# Fitting a minibinder to a pathogenicity island protein

The target is a pathogenicity island protein from Lactobacillaceae, or possibly one domain of it.

Target sequence: MNPKQIEEEMYNYIREHDATSFVELEQLFDRLNYDYHGGLEIGVHGQRNLSFWFDWSSDAVQIFDNVITRPDVAMQISSPMIYLIDGAVPSLPVAKTDREYKYPHWLPIVFTVNHKQALS

Starting minibinder, 76 residues: NVNELYKEYKALGEPPTMKQIREISRAIYKEKQTGKSSRAQLMEKYADLFAEIKAVLYPDGDNGPRAPALAAEAAQ

Modelled complex:
């Protein structure tokens, strides 16, 4: 499956599932037989102590970036309990807000598609 | 199975370790995979357990981790 097809599958998954987690995206990659594993962290430019997720390849991060930059895709800070229910919680201290931290933290994030902007 | 893990750590009288939290996480995920309960239903069903886990994940309570940091806003 080429990167553009994976990108569309990710977008469609987020559209069809409210409050999508990174764990759900990894399960989608597994269902598509796409190897996302790598050494990159996903976060905010200029905030090296605030990570959204971990251990993705550069190709997977690019696919993700192409989806989340779409105008109808939104990120929201979530409860870490979403990730607990989805089956994986990172071992870093949990951030409550997207503020600057002095040592590494994990900020739980979920994704949605706004139906008003995603007219079909 | 989630209730058994919960009772085990409660019987020890200590807060759950991160290893125990991950075991609980996997057990709740298996329950979710049955398709009988939504996330919202599981959040409600295990609210007391989640409050206790939250205290471990945020040792300063619900105010977030202790960090000597100046607040900086970074949206999205």
């Amino acid at each position: 499956m080429n990167p553009k097809q994976i990108e569309e599958e990710m977008y469609n998954y987020i559209r069809e599932h409210d409050a999508t987690s990174f764990v759900e995206l990894e399960q989608l990659f597994d269902r598509l037989n796409y190897d996302y594993h790598g050494g990159l962290e996903i976060g905010v430019h200029g905030q090296r102590n605030l990570s959204f997720w971990f251990d993705w390849s550069s190709d997977a991060v690019q696919i993700f970036d192409n989806v989340i930059t779409r105008p109808d895709v939104a990120m929201q800070i979530s409860s870490p309990m979403i990730y607990l229910i989805d089956g994986a919680v990172p071992s870093l201290p949990v951030a409550k807000t997207d503020r600057e931290y002095k040592y590494p933290h994990w900020l739980p994030i979920v994704f949605t598609v706004n139906h008003k902007q995603a007219l079909s | 199975n989630v209730n058994e893990l919960y009772k085990e750590y409660k019987a020890l009288g200590e807060p759950p370790t991160m290893k125990q939290i991950r075991e609980i996480s996997r057990a709740i995920y298996k329950e979710k995979q049955t398709g009988k309960s939504s996330r919202a239903q599981l959040m409600e069903k295990y609210a007391d357990l989640f409050a206790e886990i939250k205290a471990v994940l945020y040792p300063d309570g619900d105010n977030g981790p202790r960090a000597p940091a100046l607040a900086a806003e970074a949206a999205q």

Two binder helices sit against the target's helical stretch from P80 to D86. Binder I28 in helix 2, with L42, M43, F50 and I53 in helix 3, covers a hydrophobic patch formed by target M81, L84 and I85. Beside it, binder K32 and R39 form salt bridges, while R22, S25 and Y29 make hydrogen bonds.

All structures and binding effects described here, however plausible, are computed predictions rather than measurements. Each mutant is made from, and compared with, the best design so far, called the incumbent. Target residues are labelled as such, and all others belong to the binder.

## 1. K32H/N63L

Problem: Describe the predicted binding consequence of K32H/N63L.

Solution: Decline. K32 in helix 2 forms a salt bridge with target D86, while loop residue N63 only grazes target K96. Histidine is mostly uncharged at neutral pH, and leucine makes a polar loop position greasy. The mutant cannot be placed reliably on the target, so neither substitution can be singled out.

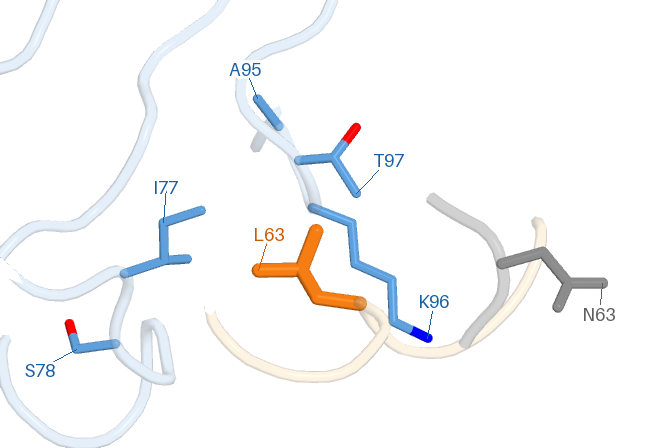
N63L laid onto the earlier pose, with the old side chain gray, the new one orange, and target residues including A95, K96 and T97 blue. Only one of the repeated predictions is pictured each time, with dashes for its possible hydrogen bonds; the text follows the consensus of the predictions, so the two can differ.

## 2. R39M/A75K

Problem: Could R39M/A75K boost the binder's affinity for the target?

Solution: No, it is predicted to reduce binding. R39 in helix 3 pairs with target E24 and D86, hydrogen-bonds to the backbone of target D18 and A19, and rests against target I82 and I85. A75, in the terminal strand, has no lasting contact. No dependable pose emerges, plausibly because methionine offers neither arginine's charge nor its hydrogen-bond donors.

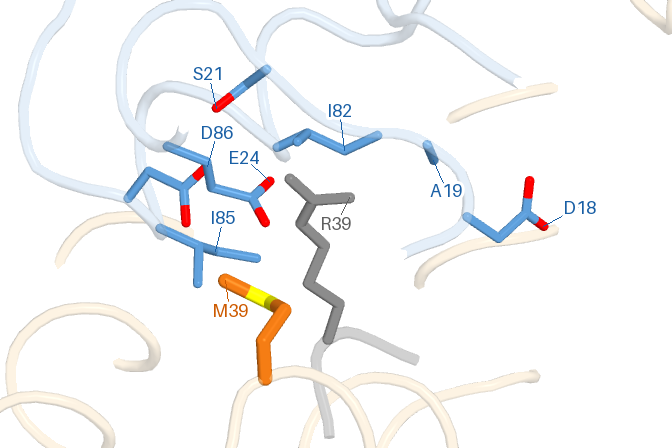
R39M beside target D18, A19, E24 and D86.

## 3. R22K/Y29H

Problem: R22K/Y29H would impair recognition of the target. True?

Solution: Not true; predicted recognition improves greatly, and this mutant becomes the incumbent. Both positions lie in helix 2. Where R22 hydrogen-bonds to the backbone of target V89, K22 bonds to target S91. H29 keeps tyrosine's hydrogen bond to target Q27 and its packing against target D86 and G87, and adds a bond to the backbone of target D86. The smaller ring may suit this polar edge better, but the pose also shifts, and the credit belongs to the pair.

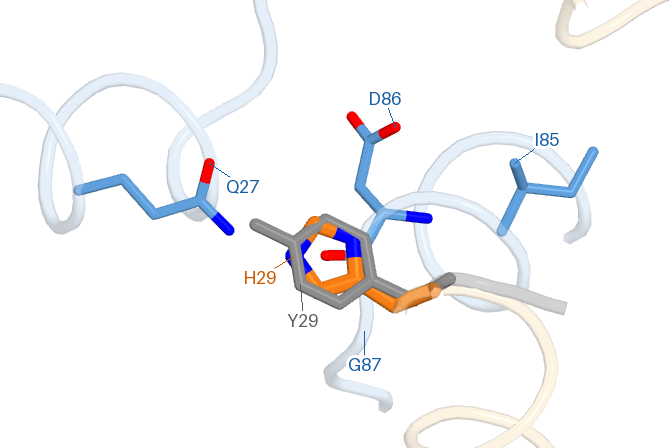
Y29H beside target Q27, I85, D86 and G87.

## 4. R39M/D62E

Problem: Could you check whether R39M/D62E gives the target a stronger partner than the incumbent?

Solution: No, a far weaker one is predicted. R39 still bridges target E24 and D86 in the incumbent, whereas loop residue D62 only brushes target Y103 and H105. The mutant has no trustworthy pose. Since D62E preserves its charge, removing the arginine is the likelier cause.

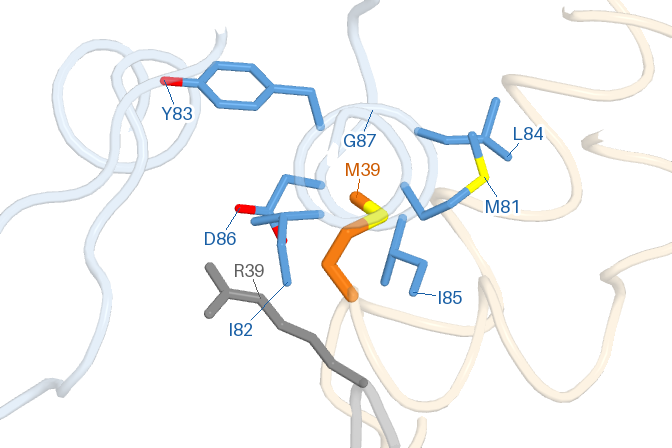
R39M laid onto the earlier pose, with target M81 through G87.

## 5. I28V/R39M

Problem: Is I28V/R39M a weaker or stronger partner for the target?

Solution: Much weaker, according to the prediction. I28 in helix 2 leans on target L84 and I85, and valine trims it by one carbon. Again the complex cannot be modelled with confidence. R39M has now fared badly with different companions, which suggests that the target's acidic pair needs a positive partner here.

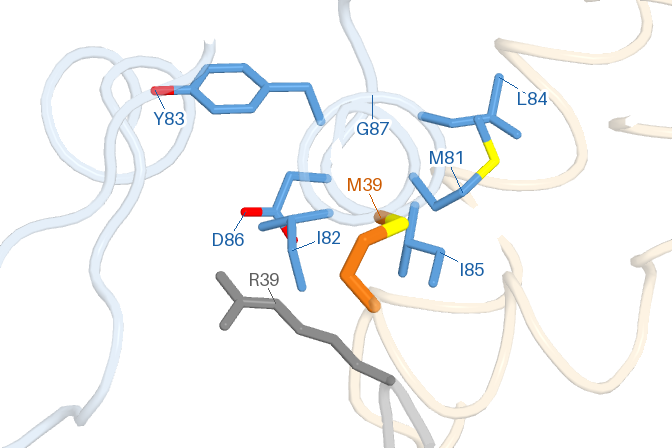
R39M overlaid on the earlier pose, near target I82, I85 and D86.

## 6. I28V/G64S

Problem: What is the expected effect of I28V/G64S on binding?

Solution: Improvement. Both substitutions are carried forward. V28 still contacts target L84 and I85, so the shorter hydrophobic side chain seems sufficient. In the loop, S64 lightly touches target K96, where glycine has no steady contact. Elsewhere, M18 gains packing against target V89, and H29 bonds to the backbone of target I85. Helix 2 may be settling more closely, although neither substitution is tested alone.

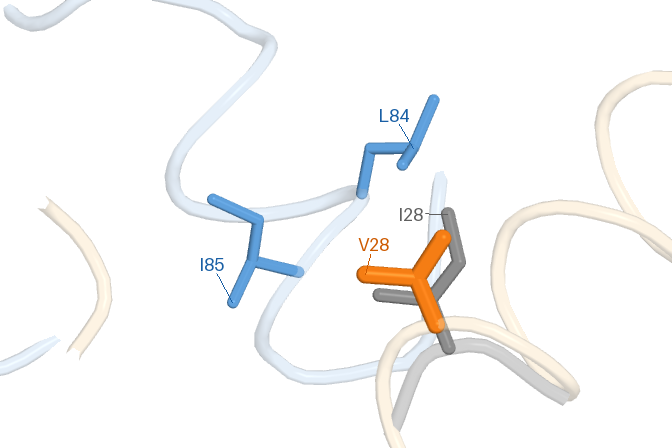
I28V against target L84 and I85.

## 7. P59K

Problem: Could P59K strengthen the binder's hold on the target?

Solution: Yes, predicted binding rises, making this the new incumbent. P59, at the end of helix 3, touches target P93, while K59 makes no persistent contact. The gains are in the loop that follows: D60 now meets target P93 and bonds through its backbone to target Y103, and D62 forms a salt bridge with target R99. Removing proline's backbone constraint probably lets the loop lie along the target.

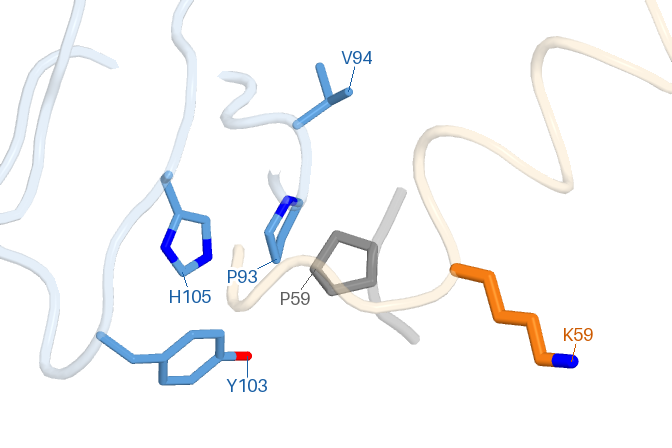
P59K with target P93, V94, Y103 and H105.

## 8. L57F/D60W

Problem: L57F/D60W would harm recognition of the target. True?

Solution: True, modelled recognition suffers badly. L57 in helix 3 contacts target P80 and V89, and phenylalanine adds target M81 and V94. W60 spreads over target S91, L92 and P93 but lacks D60's backbone bond to target Y103. The pose shifts, and M18, H29 and D62 lose interactions. The larger rings seem to gain local contact at the expense of the overall fit.

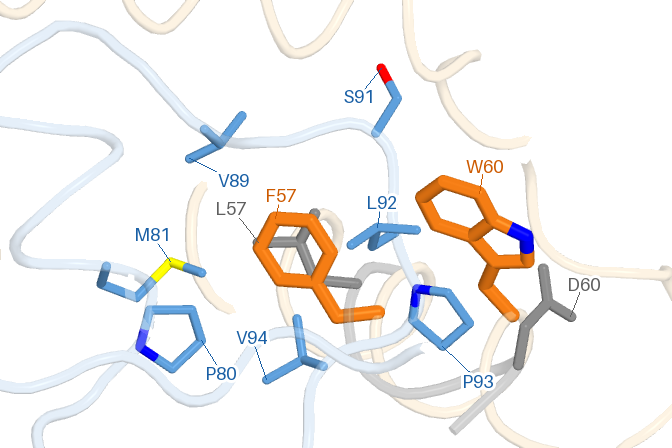
L57F/D60W with target P80, M81, V89 and S91 through V94.

## 9. R39V/D62H

Problem: Does R39V/D62H give the target a stronger partner than the incumbent?

Solution: No, it is predicted to be far weaker. V39 retains only the contact with target I85, leaving target E24 and D86 without the arginine's charge. H62 disengages, giving up D62's salt bridge to target R99, its backbone bonds to target R99, Y103 and H105, and its packing against target Y101 and Y103. Two polar networks vanish together, and either loss could be costly.

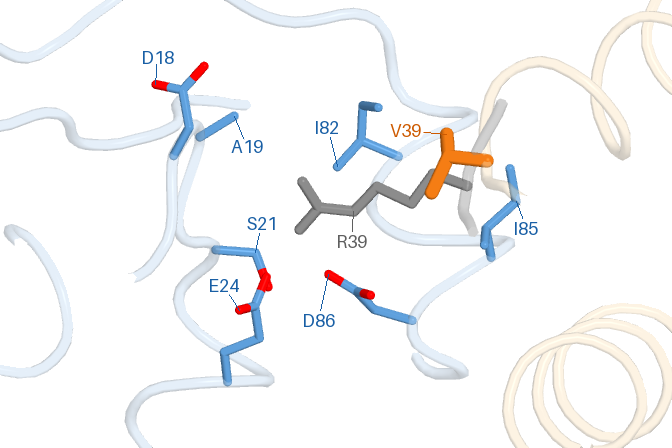
R39V beside target A19, E24, I85 and D86.

## 10. M43F

Problem: Is M43F a weaker or stronger partner for the target?

Solution: Apparently neither; predicted binding is about level, and the incumbent stays. In helix 3, phenylalanine covers target M81, I82 and I85 just as methionine does. H29 and D60 shed some contact without evident net cost. This position seems to accept either a flexible or an aromatic hydrophobic side chain.

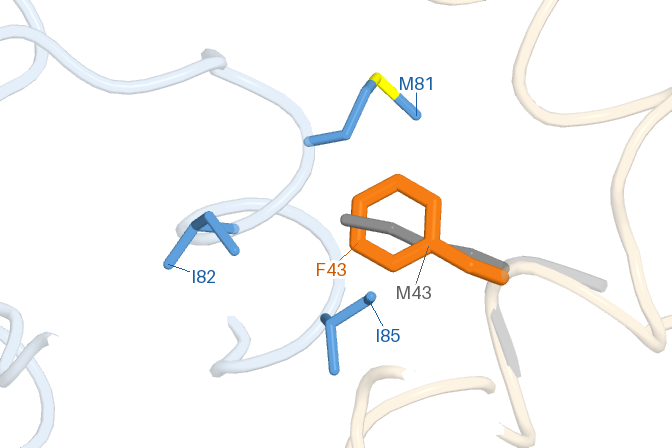
M43F against target M81, I82 and I85.

## 11. S25H

Problem: Briefly describe the predicted binding consequence of S25H.

Solution: A steep decline. S25 in helix 2 nestles against target L84 and hydrogen-bonds to the backbone of target L84 and A88. With histidine, no reliable bound arrangement appears. A hydroxyl this close to the target's main chain probably occupies a space too tight for a ring.

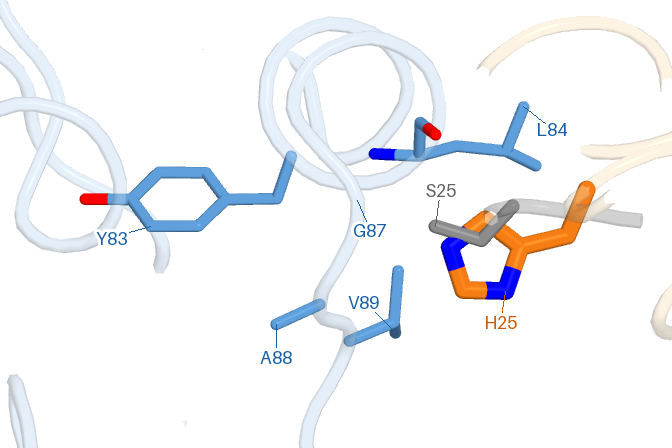
S25H with target L84, G87, A88 and V89.

## 12. M18Y/N63Y

Problem: Could M18Y/N63Y boost affinity for the target?

Solution: No, computed binding drops sharply. M18 in helix 2 touches target V89 and S91, but tyrosine keeps only the latter. N63 lies against target K96 and bonds to its backbone, whereas Y63 merely skims target K96 and R99. D60 and D62 also lose backbone bonds, so the bulky ring may unseat the loop, though M18Y could share the blame.

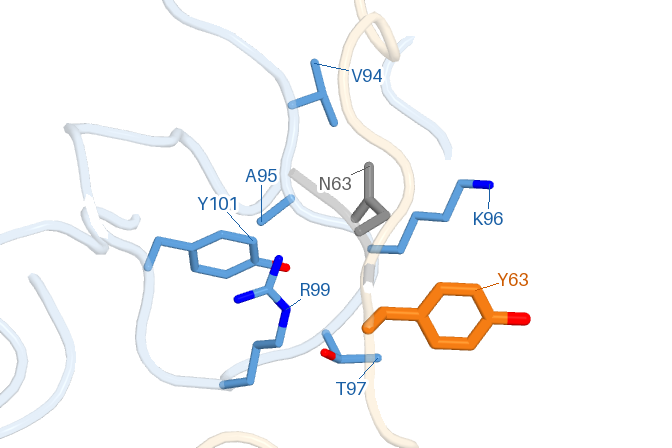
N63Y near target K96, T97, R99 and Y101.

## 13. H29K/L57Y

Problem: H29K/L57Y would impair recognition of the target. True?

Solution: True, and severely so in the prediction. K29 stays against the target but loses histidine's hydrogen bonds to target Q27 and the backbone of target I85 and D86. Y57 abandons leucine's packing against target P80 and V89. New contacts, including a salt bridge from K32 to target E24, do not compensate. Lysine probably cannot reproduce the ring's bonding geometry, and tyrosine may be too large for leucine's place.

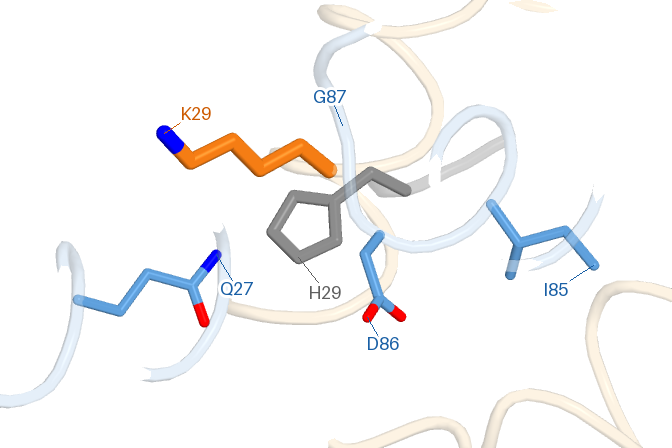
H29K beside target Q27, I85, D86 and G87.

## 14. D62Y/L70M

Problem: Could you check whether D62Y/L70M makes a stronger partner than the incumbent?

Solution: No, a weaker one is expected. Neither new loop residue holds a steady contact. L70 only grazes target Q47 and D98, so it has little to lose, while D62 takes with it the network around target R99, Y101, Y103 and H105. The aspartate's removal is therefore the more plausible cause.

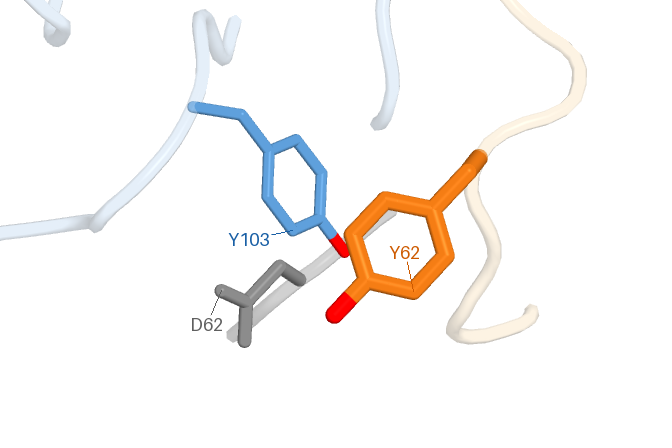
D62Y near target Y103, with the old binder laid onto the new pose.

## 15. K32Y

Problem: Does K32Y make a weaker or stronger partner?

Solution: Neither, going by the prediction, so the incumbent keeps K32. Tyrosine trades the salt bridge with target D86 for packing against target I85. The pose shifts, with L57 and G61 gaining contacts as S25, D60 and D62 lose some. These changes may roughly cancel, and the charge at position 32 appears replaceable.

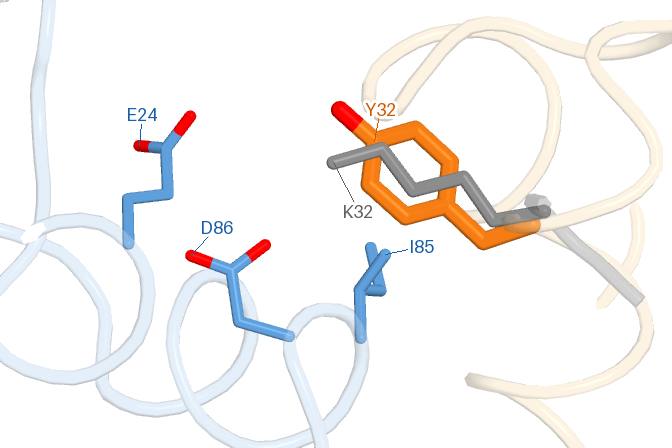
K32Y with target E24, I85 and D86.

## 16. R39Q

Problem: Sum up the computed effect of R39Q on binding.

Solution: A large decline. Glutamine barely reaches target I82 and I85, and it loses both the salt bridges to target E24 and D86 and the bond to the backbone of target A19. This substitution isolates position 39. Polarity alone seems insufficient where arginine offers length, charge and hydrogen bonding together.

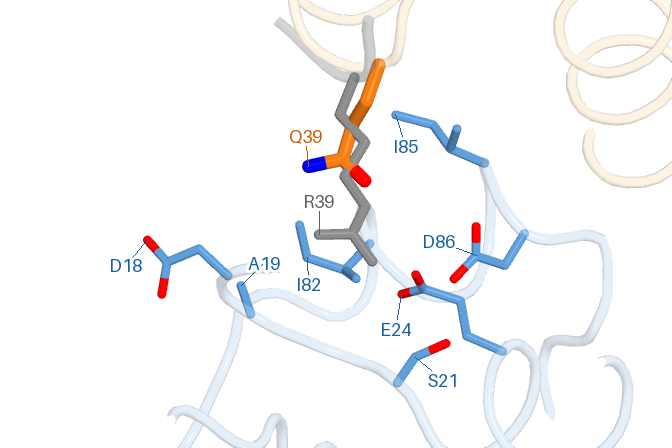
R39Q beside target A19, E24, I82, I85 and D86.

## 17. F50L/E73I

Problem: Could F50L/E73I tighten binding to the target?

Solution: No, predicted binding is greatly reduced. L50 in helix 3 still meets target M81, L84 and I85, though with less bulk than phenylalanine. In the terminal strand, E73 pairs backbone to backbone with target G43 and hydrogen-bonds to target H45, while I73 only brushes target I42 and G43. A loosened strand and thinner hydrophobic packing could both contribute.

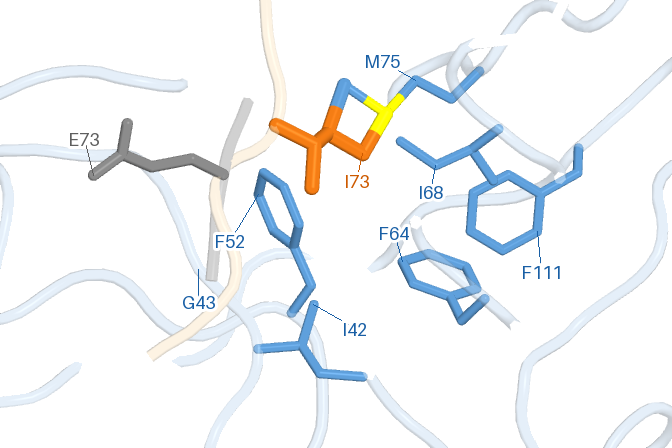
E73I near target I42, G43 and F52, with the old binder laid onto the new pose.

## 18. K22F

Problem: K22F would weaken recognition of the target. True?

Solution: True, predicted recognition is impaired. Phenylalanine rests against target V89 and S91 but cannot make lysine's hydrogen bond to that serine. Along helix 2, M18, S25 and H29 also lose interactions, suggesting that the ring disturbs how the helix sits.

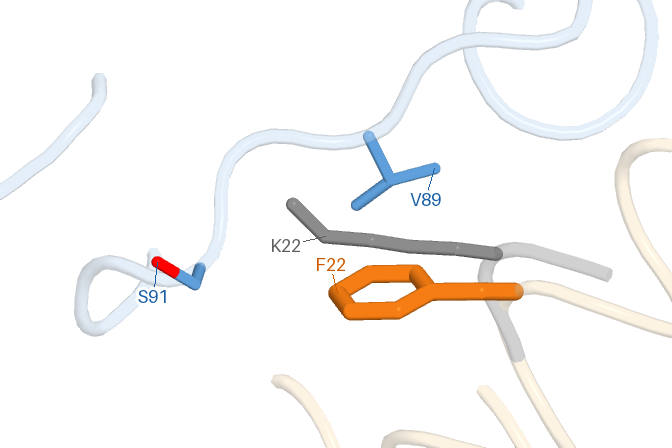
K22F against target V89 and S91.

## 19. F50L/D62K

Problem: Does F50L/D62K offer the target a stronger partner than the incumbent?

Solution: No, a much weaker one is predicted. L50 keeps target M81 and L84 but here loses target I85. K62 drops the aspartate's contacts, and neighbours D60 and S64 lose backbone bonds too. Repulsion between lysine and target R99 is a reasonable explanation, but F50L is never tested alone and may add to the damage.

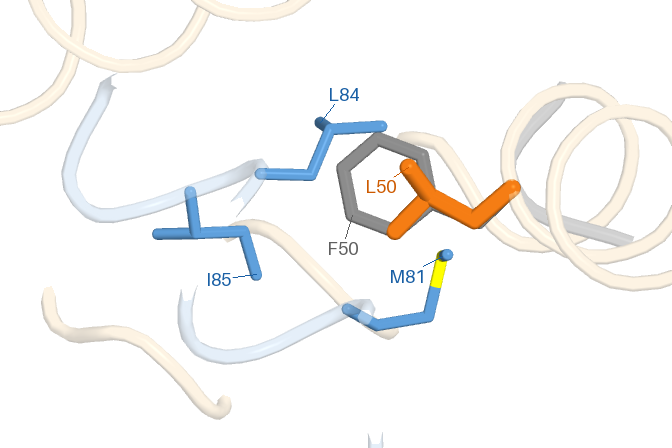
F50L against target M81, L84 and I85.

## What this target wants from a binder

The best design is mutant 7, which carries R22K/I28V/Y29H/P59K/G64S and is predicted to bind far better than the start, with a confidently modelled interface.

Final sequence: NVNELYKEYKALGEPPTMKQIKEISRAVHKEKQTGKSSRAQLMEKYADLFAEIKAVLYKDGDNSPRAPALAAEAAQ

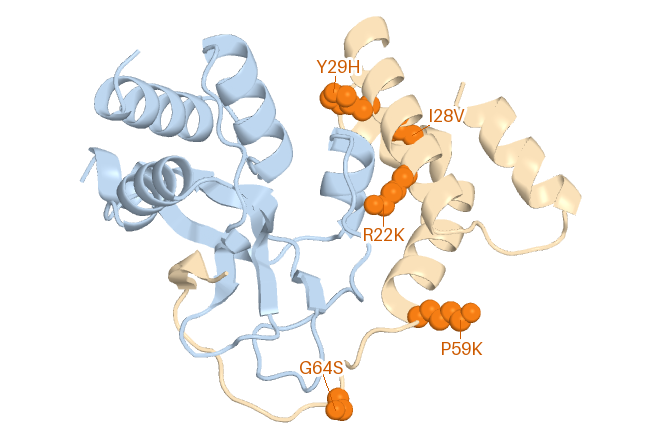
The whole final complex, with the target pale blue, the binder pale orange, and side chains that differ from the start as orange spheres.

The predictions favor a hydrophobic face over target M81, L84 and I85, supplied by V28, L42, M43, F50 and I53, with L57 alongside. Position 43 accepts phenylalanine. Mutants that shrink F50 or put a ring at 57 fare poorly, although each carries a second substitution.

Beside that face, they strongly favor arginine at 39, opposite target E24 and D86, whereas K32 can give way to tyrosine. Helix 2 does best with a small serine at 25 and hydrogen-bonding side chains at 22 and 29, here lysine and histidine.

Beyond the helices, the favored design has lysine in place of proline at 59, aspartate at 62 facing target R99, asparagine at 63 against target K96, and glutamate at 73 beside target H45. Overall, the predictions argue against neutralizing R39, removing D62's negative charge, or crowding positions 22, 25, 60 and 63 with rings at the cost of hydrogen bonds.